The target is a response regulator from Catalimonadaceae, or possibly a single domain of one. The site spans helical surfaces, an exposed strand and nearby loops, mixing hydrophobic and charged side chains. The binder is a 125-residue nanobody, and both chains are numbered sequentially, without an antibody numbering scheme.

Target sequence: MQSQKITVFVVDDDDTFAATIAAFLTRKGYDVREFYTVEDCMAQLKKETPSLIITDYNFSTDDSNTTNGFQFYSSIKDEYSDIPFIVFSGQDDGGLVLKMVREGIRHYIIKDKNMFSELEASLSEVFEH

Starting binder: DVQLVESGGGLVQPGGSLRLSCAASGRTLSEYTMGWFRQAPGKEREFVVAISPGGRTSDAVSLEGRFTISRDNAKNTVYLQINSLRPEDTAVYYCASSLLLSISLRHFRLAVDYWGQGTLVTVSS

All structures and binding effects here are computed, and only experiments could confirm them.

At the start, binder CDR3 lies along the target's R106 to I110 stretch, while S52 in CDR2 hydrogen-bonds to target E125. Each round makes substitutions in the reference, the best design so far.

## Round 1

It seems from the model that the H107F, A111F variant binds less strongly than the starting design. In the reference, binder H107 hydrogen-bonds to the backbone of target Y108 and I110, and A111 grazes target V97, L98 and V101. The variant has no reliable placement. Phenylalanine cannot make histidine's hydrogen bonds and may crowd position 111, but the effects cannot be separated.

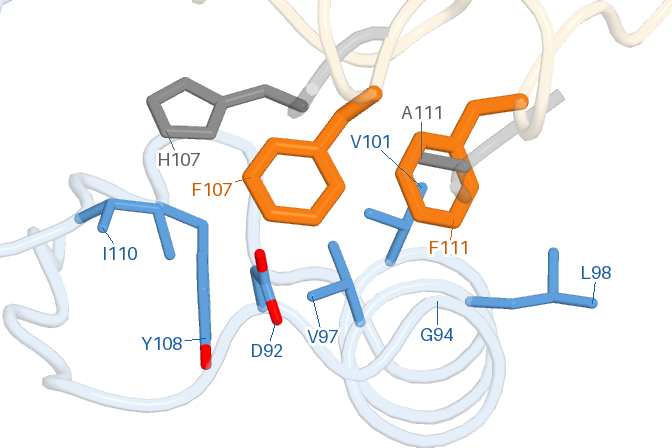
H107F and A111F near target V97, L98, Y108 and I110, with old side chains gray, new ones orange and target residues blue. The close-ups each come from a single predicted structure, whose polar contacts are dashed; a bond that most other predictions lack is treated as absent in the text.

## Round 2

G54K with D113Q is expected to raise affinity. In CDR2, G54 hardly reaches target E125, whereas K54 rests against it and hydrogen-bonds to the backbone of target E125 and E128. In CDR3, position 113 trades a salt bridge with target R102 for contact with V101. Binder E31 and L99 also gain backbone hydrogen bonds to target R106. Lysine plausibly suits this acidic helix end, though either substitution could be responsible. Both enter the reference.

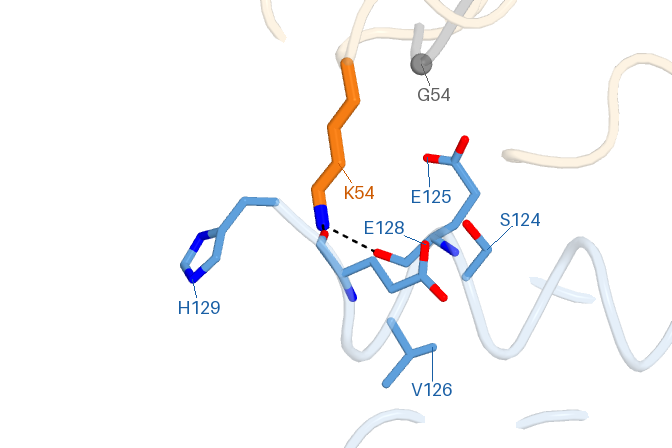
G54K beside target E125, V126 and E128.

## Round 3

R56H with L100E is expected to weaken the complex greatly. In the reference, CDR2's R56 forms a salt bridge with target E125, and CDR3's L100 sits against target V101, R106 and H107. The variant cannot be placed with confidence. Histidine is shorter than arginine and mostly neutral, and glutamate puts charge into a hydrophobic contact, so either could be costly.

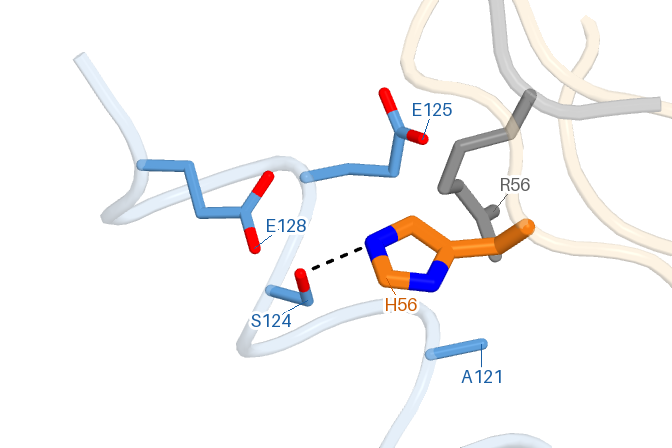
R56H near target S124, E125 and E128.

## Round 4

Modeling suggests that, with E31D and L101N, the binder retains its affinity. In CDR1, the shorter D31 loses the salt bridge and backbone hydrogen bond to target R106. Binder N101 has less side-chain contact than leucine, but still touches target H107 and keeps the backbone-to-backbone hydrogen bond with R106. That bond needs no particular side chain, which may explain the tolerance. The reference stays.

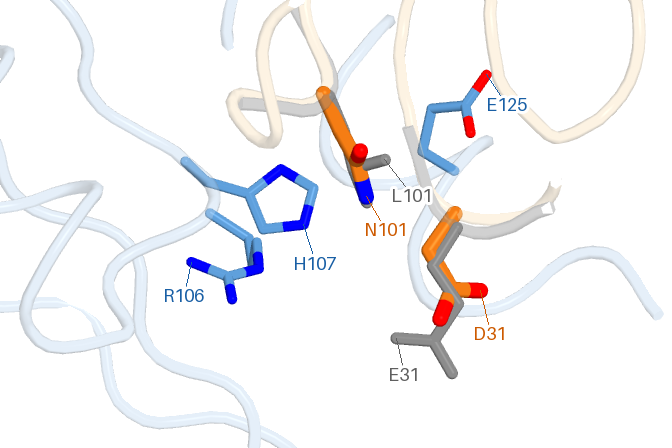
L101N and E31D by target R106, H107 and E125.

## Round 5

The L101K, Q113D variant appears in the model to bind less strongly than the reference. Binder K101 keeps the backbone bond to target R106 but loses contact with E125. D113 leaves target V101 without recovering its original salt bridge, and binder E31 and L99 lose their backbone bonds to target R106. Lysine may sit poorly beside that arginine, or undoing D113Q may carry the cost.

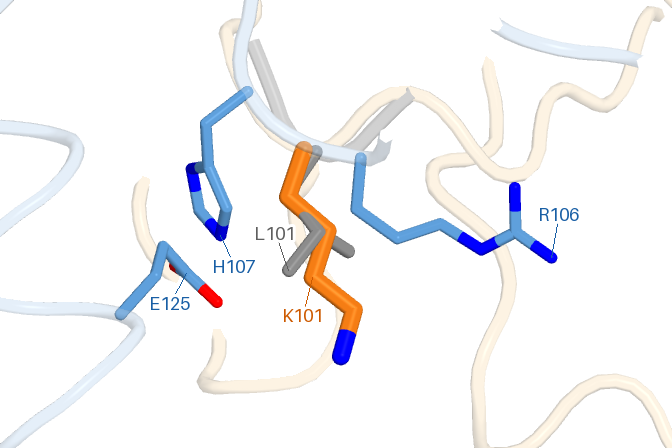
L101K next to target R106, H107 and E125.

## Round 6

E31L with L99P is expected to lower affinity. Both binder positions keep their backbone hydrogen bonds to target R106, but L31 cannot form the salt bridge, and P99 leans on target V101 instead of R106. Binder Q113 also leaves target V101. Since round 4 tolerates losing the salt bridge, proline is the likelier cause.

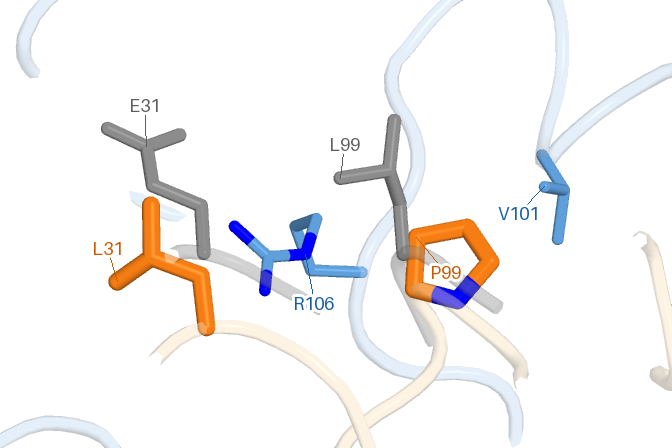
L99P and E31L near target V101 and R106.

## Round 7

L101F with H107R is expected to leave the strength of the complex about unchanged. Binder F101 keeps its backbone bond and reaches target A121 and S122. Binder R107 gains a salt bridge with target E118 and a hydrogen bond to the Y108 backbone, but gives up histidine's contact with I109 and I110. Gains and losses may cancel, and the reference stays.

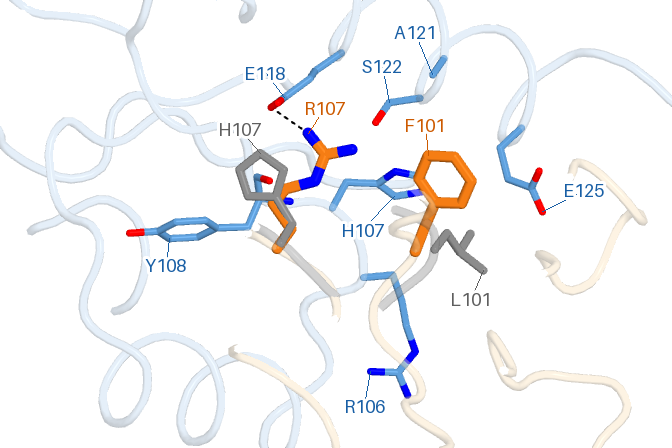
L101F and H107R among target H107, Y108, E118, A121 and S122.

## Round 8

With L99I and L110F, the modeled binder loses affinity. Binder I99 keeps its contacts with target R106 and adds V101. In CDR3, F110 still touches target G94 but no longer D92, which binder H107 now engages. The branched isoleucine or bulky ring may shift the loop, but the contacts do not clearly explain the loss.

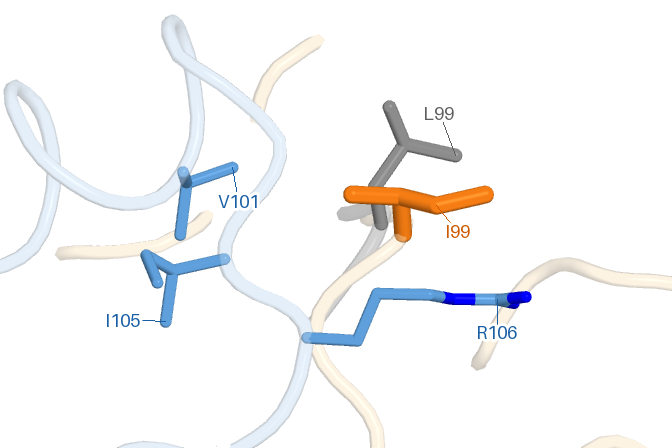
L99I beside target V101, I105 and R106.

## Round 9

It seems from the model that the S102G, Q113R variant binds far less strongly than the reference. Glycine removes binder S102's hydrogen bond to target E118, and R113 loses the contact with target V101. Glycine may loosen CDR3, while arginine may be repelled by target R102.

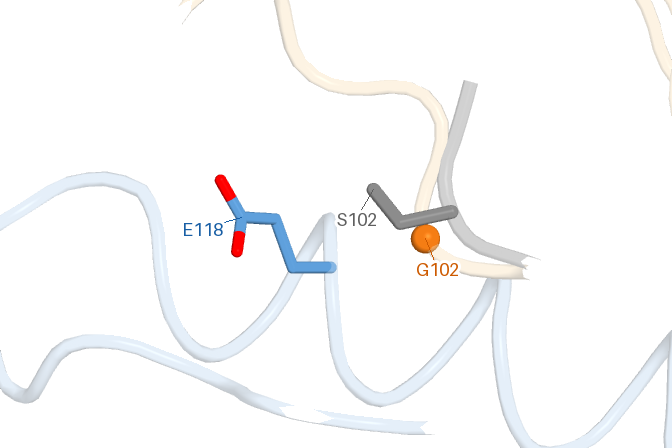
S102G near target E118.

## Round 10

S102N with L110R is expected to leave affinity intact. Binder N102 hydrogen-bonds to the backbone of target Y108 instead of to E118, so that particular bond looks replaceable. Binder R110 loses contact with target D92 but still lies against G94, perhaps using its long aliphatic stem. Neither substitution is kept.

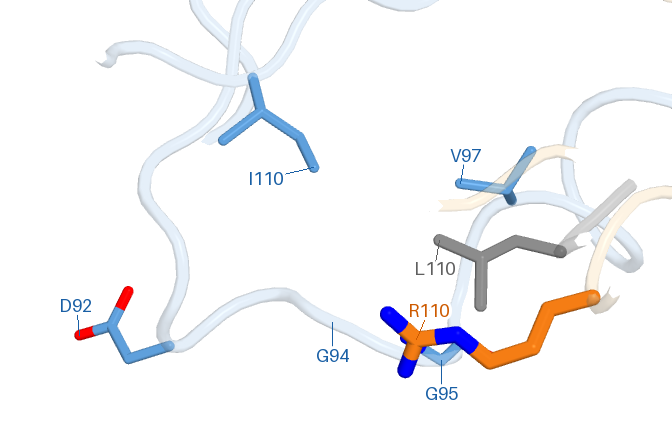
L110R near target D92, G94 and V97.

## Round 11

L99Y with L100N is expected to weaken the complex sharply. In the reference, these leucines together cover target V101, R106 and H107, while the variant has no dependable pose. As in round 3, a polar residue at binder position 100 accompanies a large predicted loss. This suggests a need for a hydrophobic side chain there, although neither round changes it alone.

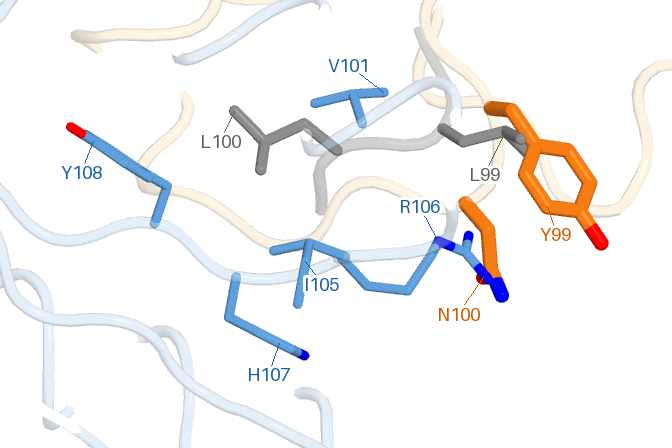
L100N and L99Y, laid onto the earlier design's pose, near target V101, R106 and H107.

## Round 12

Modeling suggests that, with L101F and I103L, the binder gains affinity. Binder F101 keeps the backbone bond to target R106 and spreads across H107, A121, S122 and E125, plausibly filling the space between strand and helix. Binder position 103 has no lasting contact before or after. The difference from round 7 could reflect an indirect benefit of I103L, a cost of H107R, or both. This variant becomes the reference.

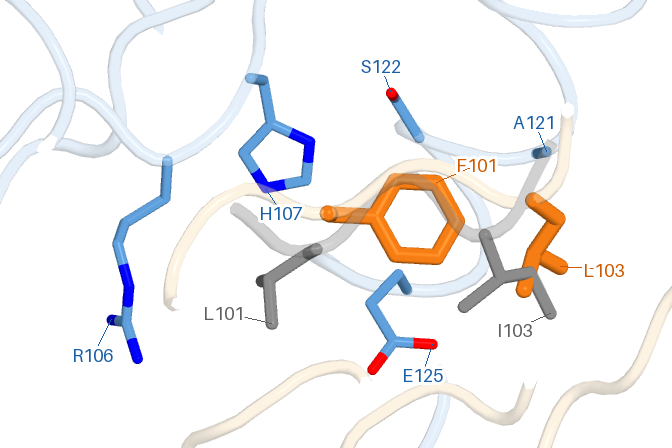
L101F and I103L, with target R106, H107, A121, S122 and E125.

## Round 13

The P53F, L99Y variant is predicted to bind less strongly than the reference. In CDR2, P53 only brushes target E125, while F53 presses on it and on R106. Binder Y99 adds hydrogen bonds to target R106 and contact with G104, though binder L100 loses target I105. These mostly richer contacts do not explain the outcome. Proline may help shape CDR2, or the rings may crowd target R106.

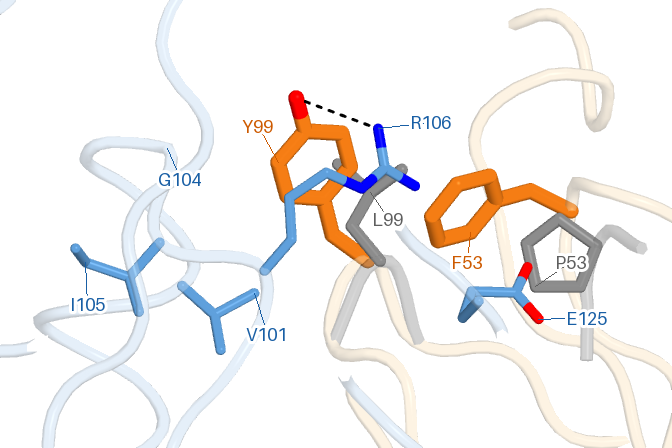
L99Y and P53F around target G104, R106 and E125.

## Round 14

S52R with R56T is expected to lower affinity substantially. Binder S52's hydrogen bond to target E125 disappears, as do R56's salt bridges with E125 and E128. Neither replacement holds a contact, and binder K54 loses its own backbone's bond to target E125. An arginine elsewhere in CDR2 apparently cannot stand in for R56, suggesting that placement matters as well as charge.

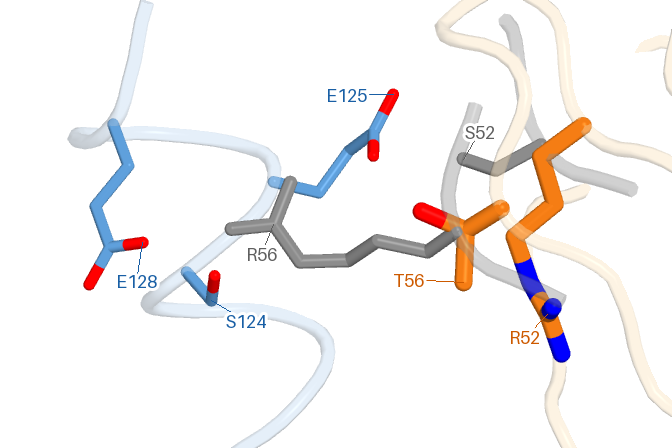
R56T and S52R near target S124, E125 and E128.

## Round 15

L105P with V112I is expected to strengthen the complex. Binder position 105 has no stable target contact in either form, and position 112 only skims target L98. Elsewhere, binder A111 settles onto target L98 and K54 bonds to the V126 backbone, while L100 leaves target I105 and Q113 leaves V101. The benefit is probably indirect, perhaps from proline stiffening CDR3. Both substitutions join the reference.

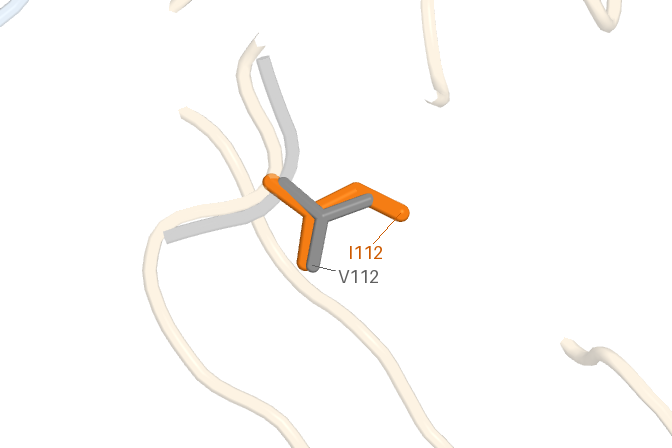
V112I, with no target residue close enough to be drawn.

## Round 16

With H107R and L110S, the modeled binder loses much of its affinity. Binder R107 forms salt bridges with target D92 and E118 but lacks histidine's hydrogen bond to the I110 backbone. The small S110 gives up leucine's contact with target D92 and I110. Binder R106 also loses target I110 and D112, and S104 loses its bond to E118. The new charge pairs apparently cannot offset the disrupted fit.

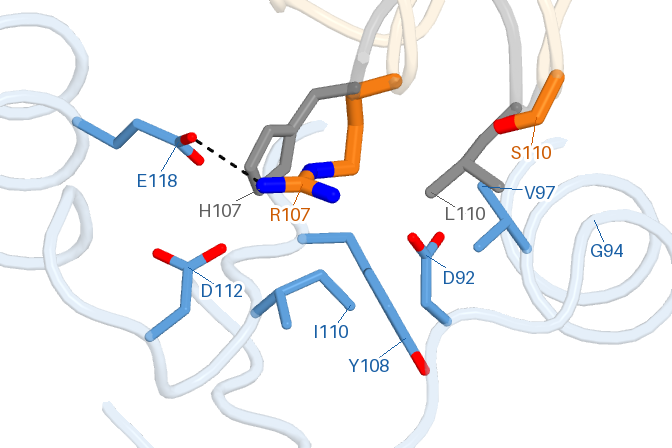
H107R and L110S among target D92, G94, I110, D112 and E118.

## Round 17

It seems from the model that the S58H, H107R variant binds far more weakly than the reference. CDR2 position 58 stays clear of the target. Binder R107 pairs with target D112 and E118 but again lacks the bond to the I110 backbone, while binder S104 loses target E118 and A111 loses L98. H107R is the likelier cause, though round 7 suggests its cost depends on the surrounding loop.

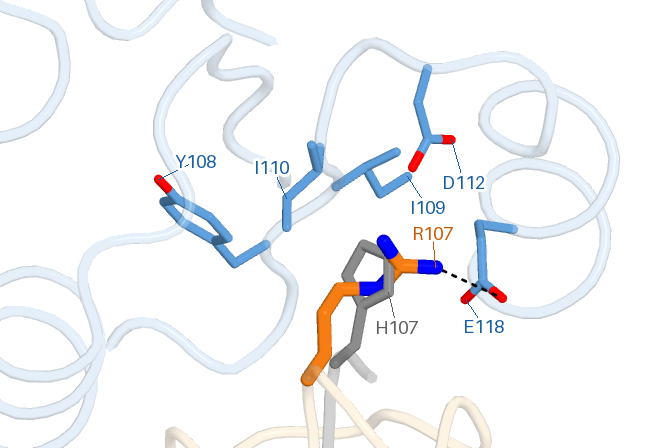
H107R beside target I110, D112 and E118.

## Round 18

S52T with R106H is expected to lower affinity. Binder T52 preserves the hydrogen bond to target E125. Binder H106 only hydrogen-bonds to target D92, whereas arginine forms salt bridges with D92 and D112 and lies against I110. Binder H107 also loses its bond to the target I110 backbone. The lost reach and charge at position 106 are the more plausible cause.

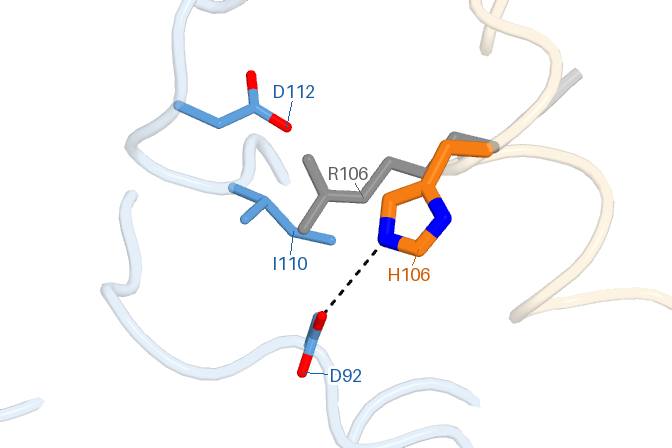
R106H near target D92, I110 and D112.

## What the target wants

The best design is the round 15 reference, carrying G54K, L101F, I103L, L105P, V112I and D113Q. It has a confidently modeled interface and is predicted to bind far better than the start.

Final binder: DVQLVESGGGLVQPGGSLRLSCAASGRTLSEYTMGWFRQAPGKEREFVVAISPKGRTSDAVSLEGRFTISRDNAKNTVYLQINSLRPEDTAVYYCASSLLFSLSPRHFRLAIQYWGQGTLVTVSS

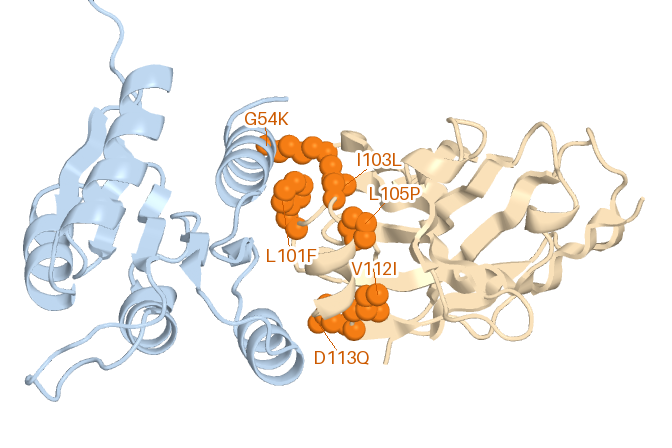
The final complex, with the target pale blue, the binder pale orange and side chains that differ from the start as orange spheres.

Since substitutions come in pairs, individual preferences are inferences. In CDR2, the predictions favor a small hydroxyl at 52 and long, positive side chains at 54 and 56, facing target E125 and E128.

In CDR3, they favor leucines at 99 and 100 against target V101 and R106 to Y108. Position 101 bonds through its backbone to target R106, with phenylalanine reaching A121 and S122. Binder R106 suits target D92 and D112, and binder H107 suits the I110 backbone. Leucine at binder 110 and alanine at 111 cover the surface from target D92 to L98. Binder L103, P105 and I112 may help by shaping the loop.

The predictions disfavor polar residues at binder 100, replacing L99, shortening R56 or R106, glycine at 102, serine at 110 and charge at 113. They also caution against trading binder H107's bond to the target backbone for extra salt bridges.